Mutational analysis of a minibinder against a putative MarR family transcriptional regulator

The target was a putative MarR family transcriptional regulator from Actinomycetes.

Target sequence: MPDEPRWLTTTEMDAWLPLLAVINQLPQALDQQLRTDAGISHVYYSMLALLSNAPDRTMTMGQLARDSFTSPSRLTHAVTSMEKRGWVARCADPENRRIQNVSLTDDGASLLVRIAPGHVDEVRRRVFDRLSPTQVEQLRDIASTLAEQN

Starting 83-residue minibinder: SEMVELVKRRVDELAAMVAQAVKDAKSPAQKKRAELILEIGEDAYGNYKEAREDAGPEEKEDLDQEMLAYLTYLEQLLRQIMQ

Backbone model:
């Protein structure tokens, strides 16, 4: 067994700490913009956007949890809340009643159409307007490598 | 709740550890790294509070434990920075 962990080098630490700062700051900034401008959290908005792009605007609860990076308990809470607001609807899968499907309603789709331009403006302001074209390409390559794990 | 107070106390402890690390820093770079730990911790705490307000009863315990583990992780990074 090794006597010491493989600690980060100074160069790696100097990259890691700013990355952690972004991980904690960027979701909050985007969430605050959506709550202020539209009364919806970034997590809920992201789930609605995923459903909007899915075939028949429908995903299983498991698919939605995986694609939104949300634990099963948090997903169930979020779907229940959005269903009460009329943005989504749940039903049992007709071929396997143990599976729950979630579908985007017309009201949920209309909400996305209204909100998306303001949200894109915030993403641009927080991220892409601060980067050179070269940095955007580097970000794509780095993030793709880190997200590739599955 | 008691868990919310525990989390707040742990954030305050991290802030105290960073304040001491800034005093003990051997270089401007080491000082900056220690200060980033506090910034990260304070942002994570803000995120925790907002998520908890929206969480159902079952999810609140998960958030509390995740935040406590994250604070432990930040304390470990701070010790590594100060070596």
């Amino acid at each position: 067994m090794p006597d010491e962990p493989r600690w980060l080098t100074t160069t790696e630490m100097d990259a890691w700490l700013p990355l952690l700062a972004v991980i904690n700051q960027l979701p909050q900034a985007l969430d605050q913009q959506l709550r202020t401008d539209a009364g919806i959290s970034h997590v809920y908005y992201s789930m609605l956007a995923l459903l909007s792009n899915a075939p028949d605007r429908t995903m299983t609860m498991g698919q939605l949890a995986r694609d939104s990076f949300t634990s099963p308990s948090r997903l169930t809470h979020a779907v229940t809340s959005m269903e009460k607001r009329g943005w989504v609807a749940r039903c049992a899968d007709p071929e396997n009643r143990r599976i729950q499907n979630v579908s985007l309603t017309d009201d949920g789709a209309s909400l996305l159409v209204r909100i998306a331009p303001g949200h894109v403006d915030e993403v641009r302001r927080r991220v892409f307007d601060r980067l050179s074209p070269t940095q955007v390409e580097q970000l794509r390559d780095i993030a793709s490598t880190l997200a590739e794990q599955n | 709740s008691e868990m919310v107070e525990l989390v707040k106390r742990r954030v305050d402890e991290l802030a105290a550890m960073v304040a001491q690390a800034v005093k003990d820093a051997k270089s401007p770079a080491q000082k900056k790294r220690a200060e980033l730990i506090l910034e990260i911790g304070e942002d994570a705490y803000g995120n925790y509070k907002e998520a908890r307000e929206d969480a159902g009863p079952e999810e609140k315990e998960d958030l509390d434990q995740e935040m406590l583990a994250y604070l432990t992780y930040l304390e470990q990074l701070l010790r590594q920075i100060m070596q």

All structures and binding effects described here were predicted computationally, and none is an experimental observation.

The first candidate carried R33E, in helix 2 of the binder, and its predicted affinity fell below that of the starting design. Binder R33 had formed a salt bridge with target D14 while resting against target L17. The glutamate still met L17 but placed a negative charge beside D14, and binder I81 lost contact with target M13. Turning an attraction into a repulsion probably accounted for the decline.

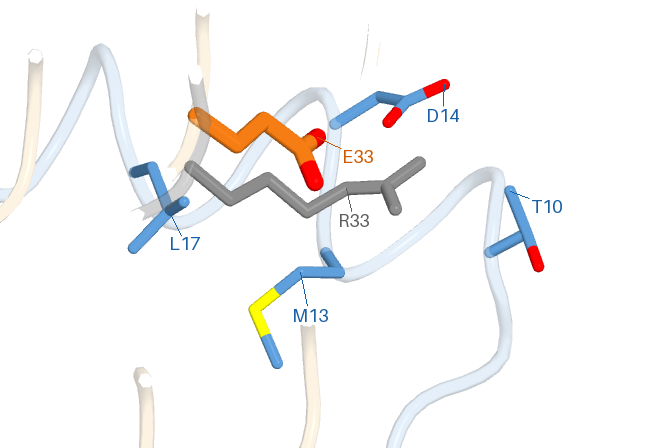
R33E with target T10, M13, D14 and L17; close-ups show the old side chain in gray, the new one in orange and target residues in blue. Each close-up shows one of several predicted models, with close polar atoms joined by dashes; the description keeps to bonds found in a majority of the models.

Combining D54N in helix 2 with E59Q in helix 3 left predicted affinity about the same. Both mutations exchanged an acid for its neutral amide. Binder position 54 gave up its salt bridge with target R35, whereas position 59 stayed against target R74. Elsewhere, binder N47 gained contact with target Q28, and binder D43 lost its packing against target N24. The gains and losses may have offset one another.

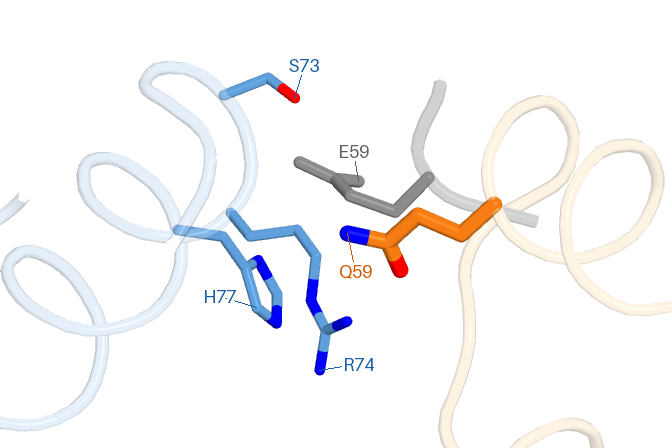
E59Q near target S73, R74 and H77.

I81F, near the end of helix 3, was disfavored by the calculation. The isoleucine had touched target M13; the phenylalanine reached both M13 and target L17, and binder I37 also came to lie against L17. These added hydrophobic contacts did not explain the decline.

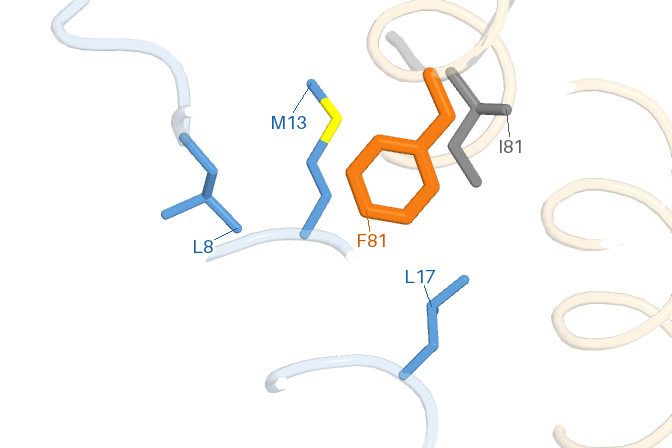
I81F with target L8, M13 and L17.

A candidate with Y70Q and Q80R, both in helix 3, showed no appreciable change in predicted affinity. Glutamine at binder position 70 preserved the hydrogen bond that tyrosine had made to target N24. Arginine at position 80 remained against target W7 but lost the contact with target M13 and the hydrogen bond to the backbone of target L8.

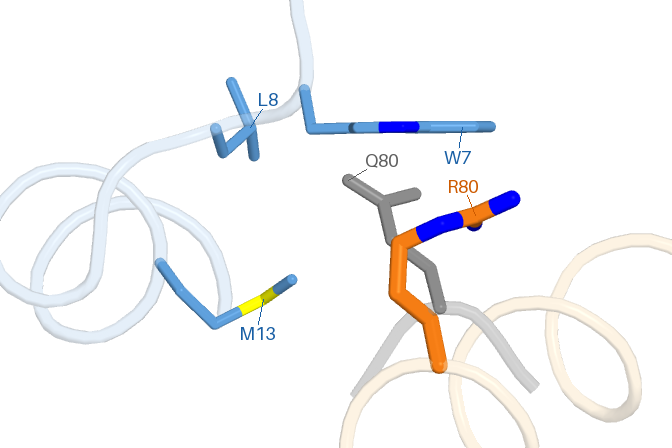
Q80R beside target W7, L8 and M13.

With R33T, predicted affinity fell sharply. The complex could not be modelled reliably, so no contacts could be assigned to the threonine. A short, β-branched side chain may be unable to reach target D14 as the arginine had, and is also less suited to a helix, but the size of the drop remained unexplained.

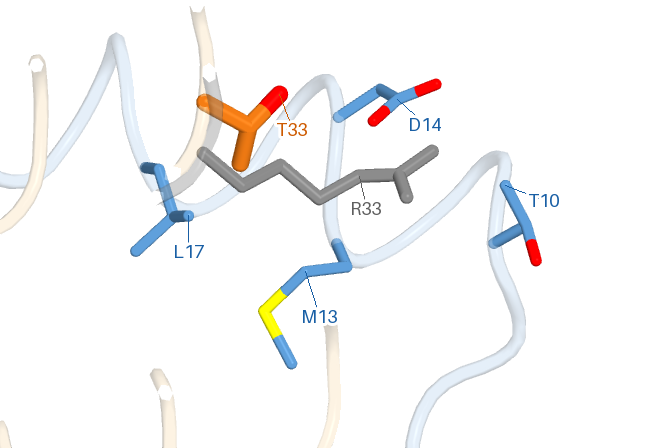
R33T with target T10, M13, D14 and L17.

The calculation disfavored the helix 3 pair E59Y and Q80I. Tyrosine lay against target R74, as glutamate had, while isoleucine kept target W7 but lost target M13 and the bond to the target L8 backbone. Earlier candidates had removed the charge at position 59 or these same position 80 contacts without a net penalty, so neither loss readily explained the result.

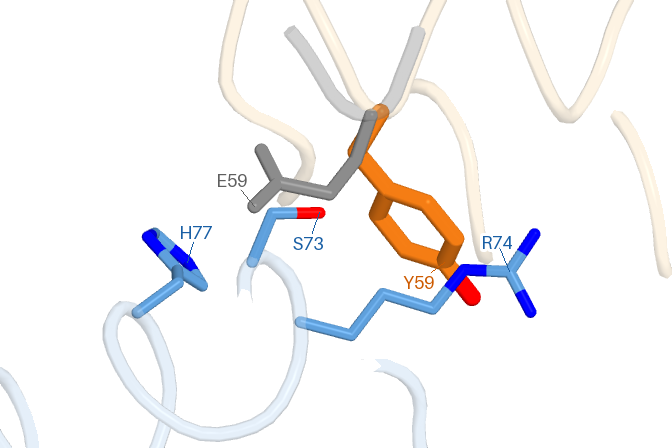
E59Y near target S73, R74 and H77.

A44T, in helix 2, lowered predicted affinity. The alanine had only grazed target N24, whereas threonine formed a hydrogen bond to it, and the neighboring binder D43 ceased to pack against N24. The new bond may not have repaid the cost of fitting a branched polar side chain into this part of the helix.

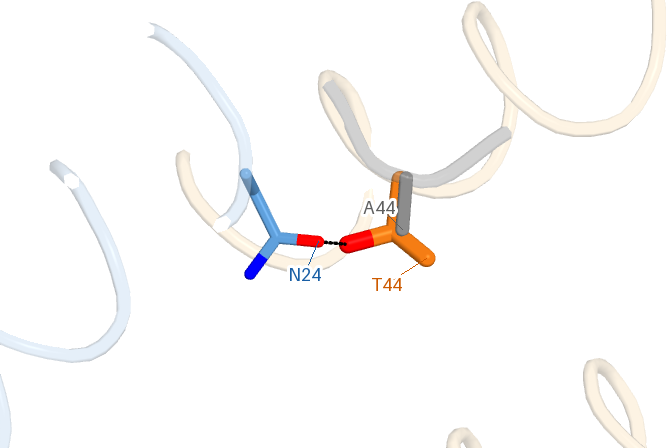
A44T beside target N24.

At the adjacent position, D43A raised predicted affinity, and this candidate replaced the starting design as the current lead. The aspartate had packed against target N24 and Q25 and formed a hydrogen bond to Q25. Alanine kept both packing contacts without the bond. Plausibly, stripping water from a carboxylate next to two neutral amides had cost more than the bond returned, and alanine's preference for helices may also have helped.

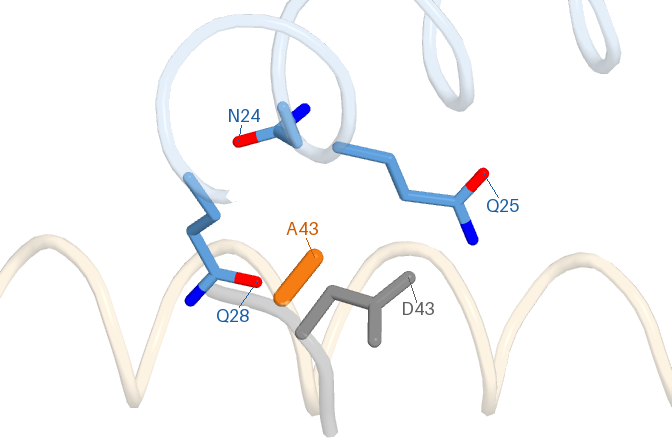
D43A with target N24, Q25 and Q28.

E50S in helix 2 and E59D in helix 3 were together favored by the calculation, and both joined D43A in the current lead. Binder E50 had formed a salt bridge with target R35 but also sat near the like-charged target D31; serine made only marginal contact with either. At position 59, packing against target R74 gave way to a hydrogen bond from the shorter aspartate to target S73. Binder Q80 also loosened from target M13. Relief of repulsion and the new bond were both plausible contributors, but neither mutation was tested alone.

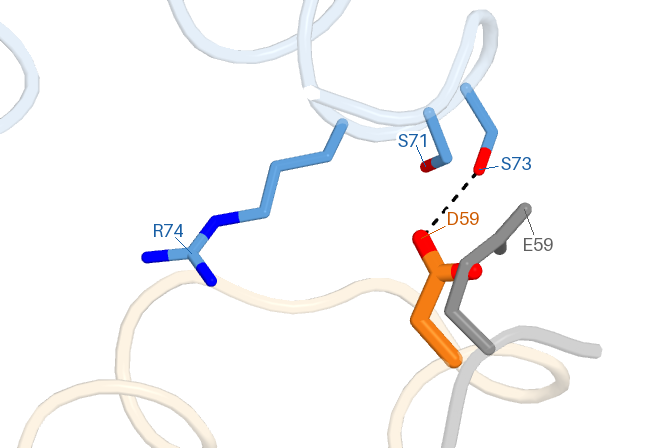
E59D near target S71, S73 and R74.

Predicted affinity held steady when R33N and I37V were introduced in helix 2, and the pair was not retained. Asparagine replaced the salt bridge to target D14 with a hydrogen bond and stayed against target L17. Valine lost the faint contact that binder I37 had made with L17. Set beside R33E and R33T, this suggested that position 33 needed a polar interaction with D14, though not necessarily a positive charge.

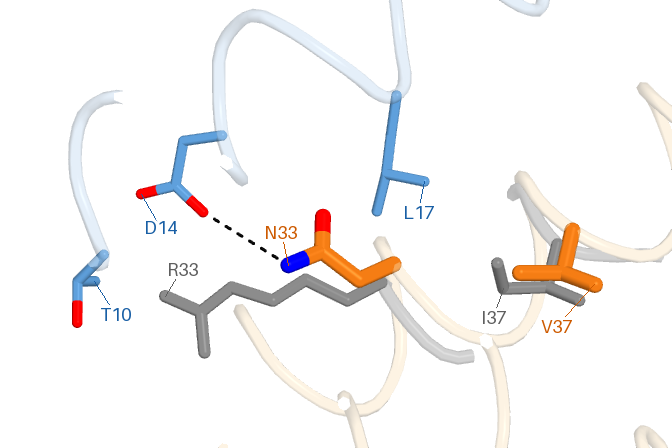
R33N and I37V with target T10, D14 and L17.

Y70T, in helix 3, was neither favored nor disfavored by the calculation. The tyrosine's hydrogen bond to target N24 disappeared, and the much shorter threonine found no persistent partner on the target. That bond apparently contributed little, as is common when water can satisfy the same groups.

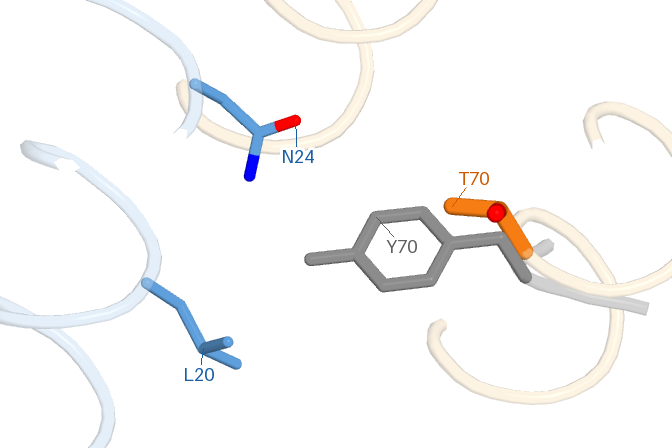
Y70T near target L20 and N24.

The Q80F candidate matched the current lead in predicted affinity. Binder Q80 now only brushed target W7 and M13, whereas phenylalanine packed against both, and binder Y73 gained contact with target L20. Although an aromatic ring suited these nonpolar partners chemically, the extra packing brought no evident benefit.

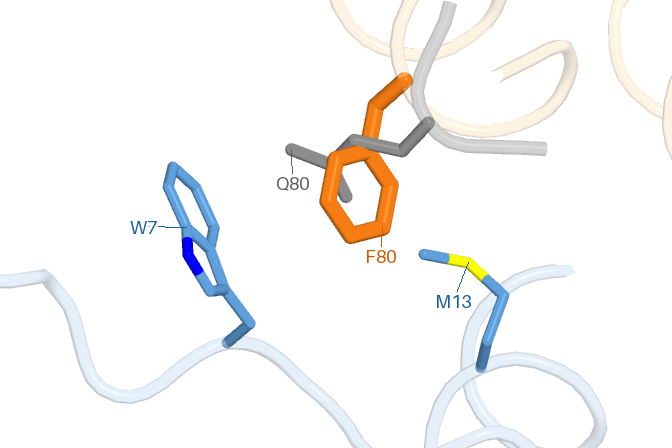
Q80F beside target W7 and M13.

Removing a hydroxyl group in helix 3 through Y73F left predicted affinity essentially unchanged. The tyrosine had formed a hydrogen bond to target W16, and the phenylalanine instead rested against target L20. Either the bond was worth little or the nonpolar contact made up for it.

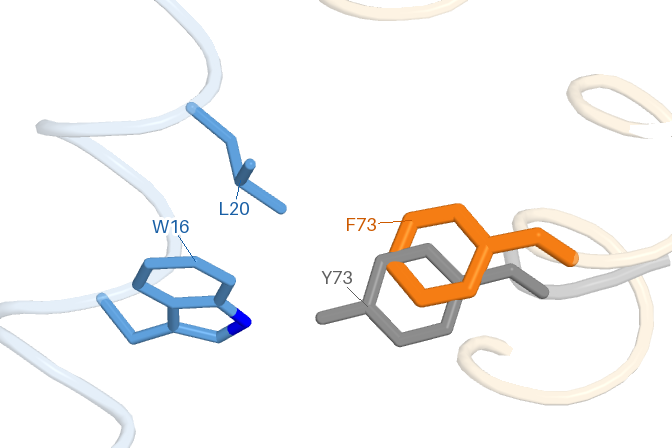
Y73F with target W16 and L20.

For L63V, also in helix 3, predicted affinity rose, and the mutation was added to the current lead. Leucine had made no lasting contact with the target, and valine only skimmed target R74. The clearer changes lay elsewhere: binder S50 gained a hydrogen bond to target R35, binder E66 a salt bridge with target R74, and binder Y70 packing against target N24. The effect therefore seemed indirect, with the smaller side chain perhaps letting the helices settle better against the target.

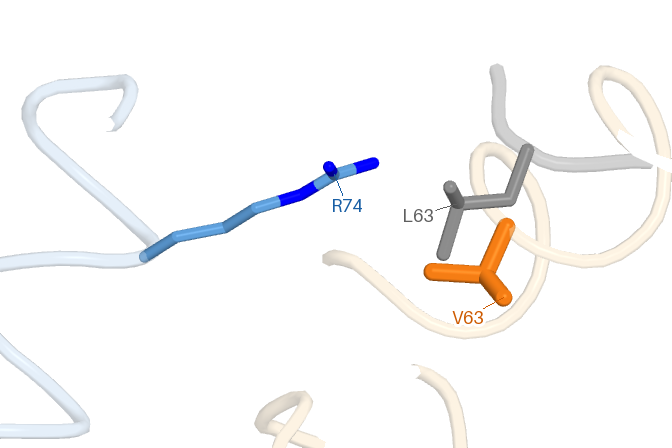
L63V near target R74.

The helix 2 mutations R33I and E53V together reduced predicted affinity. Isoleucine preserved the contact with target L17 but could not pair with target D14, and valine lost the salt bridge from binder E53 to target R35. Replacing charged partners with hydrocarbon was the likely cause, although the share of each mutation could not be determined.

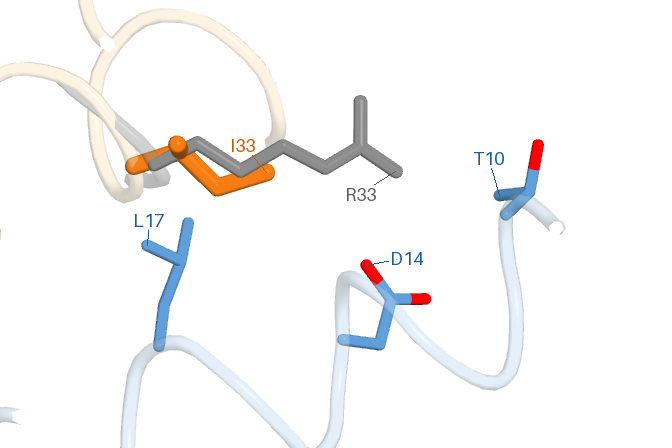
R33I with target T10, D14 and L17.

Shortening position 63 further with V63A was disfavored by the calculation. Alanine, like valine, was barely within reach of target R74, but binder Y73 lost its packing against target L20. Since valine was preferred over both leucine and alanine, an intermediate size may best support the placement of helix 3.

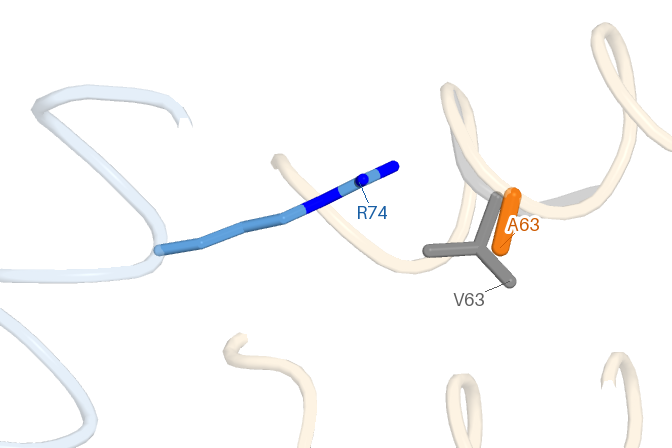
V63A near target R74.

The charge reversal E39K, in helix 2, had no clear effect on predicted affinity. Glutamate had formed a hydrogen bond to target Q25, with which lysine made only glancing contact. Unlike position 33, this site faced a neutral partner, which may explain its tolerance of either charge.

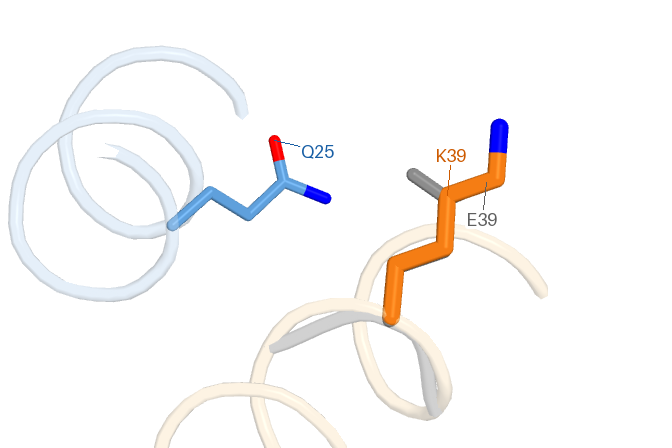
E39K beside target Q25.

Y70E with I81V, both in helix 3, gave a predicted affinity similar to that of the current lead. Glutamate lost the tyrosine's hydrogen bond and packing with target N24, in keeping with the earlier tolerance at position 70. Binder I81 lay against target L17 in the current lead, whereas valine met target M13. Binder I37 moved into contact with L17, possibly compensating.

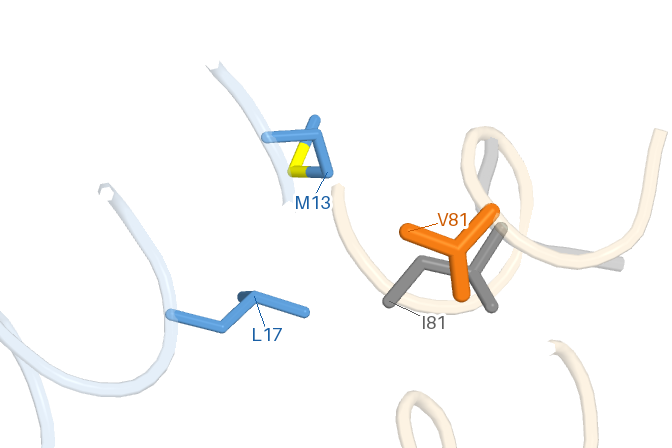
I81V with target M13 and L17.

When L36I and S50Q were combined in helix 2, predicted affinity fell. Isoleucine kept the leucine's contact with target L17 but lost target P18. Glutamine lay against target R35 without the hydrogen bonds that serine had made to target D31 and R35. Binder N47 also lost its packing and backbone hydrogen bond with target Q28, and binder E53 its salt bridge with R35. The longer glutamine may have disturbed this polar network, though a cost from L36I could not be excluded.

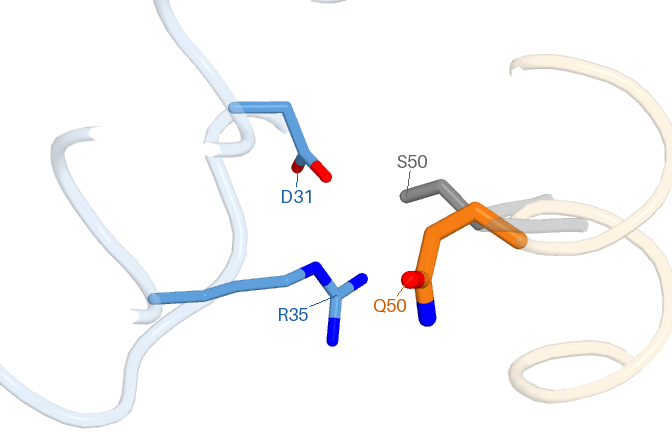
S50Q beside target D31 and R35.

The best design overall carried D43A, E50S, E59D and L63V. Its predicted affinity was far higher than that of the starting design, and its interface was modelled with confidence.

Final sequence: SEMVELVKRRVDELAAMVAQAVKDAKSPAQKKRAELILEIGEAAYGNYKSAREDAGPEDKEDVDQEMLAYLTYLEQLLRQIMQ

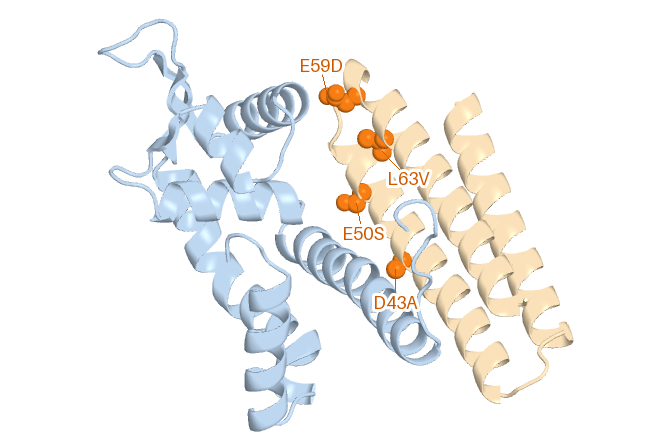
The whole final complex, with the target in pale blue, the binder in pale orange and side chains that differ from the start as orange spheres.

Taken together, the predictions favored a binder that presented both nonpolar and polar surfaces along helices 2 and 3. Binder L36, I40, Y73, L77 and I81 covered the hydrophobic patch formed by target M13, L17, P18, L20 and A21, although I40 and L77 were never varied. Beside this patch, binder position 33 did best with a side chain able to bond to target D14, either arginine or, as tested with I37V, asparagine. Opposite target N24 and Q25, alanine was preferred at binder positions 43 and 44, while binder N47 bonded to the target backbone.

In the polar region, the favored design placed a small, neutral serine at binder position 50 next to target D31 and R35. It set the acidic binder residues E53 and D54 against target R35, and D59 and E66 against target S73 and R74, with valine at binder position 63 apparently helping indirectly. Binder positions 39, 70, 73 and 80 each tolerated some substitution. The predictions argued against glutamate or threonine at 33, aspartate at 43, threonine at 44, alanine at 63 and phenylalanine at 81, and against the pairs R33I with E53V, E59Y with Q80I, and L36I with S50Q. An added hydrogen bond or hydrophobic contact was not in itself enough to raise predicted affinity.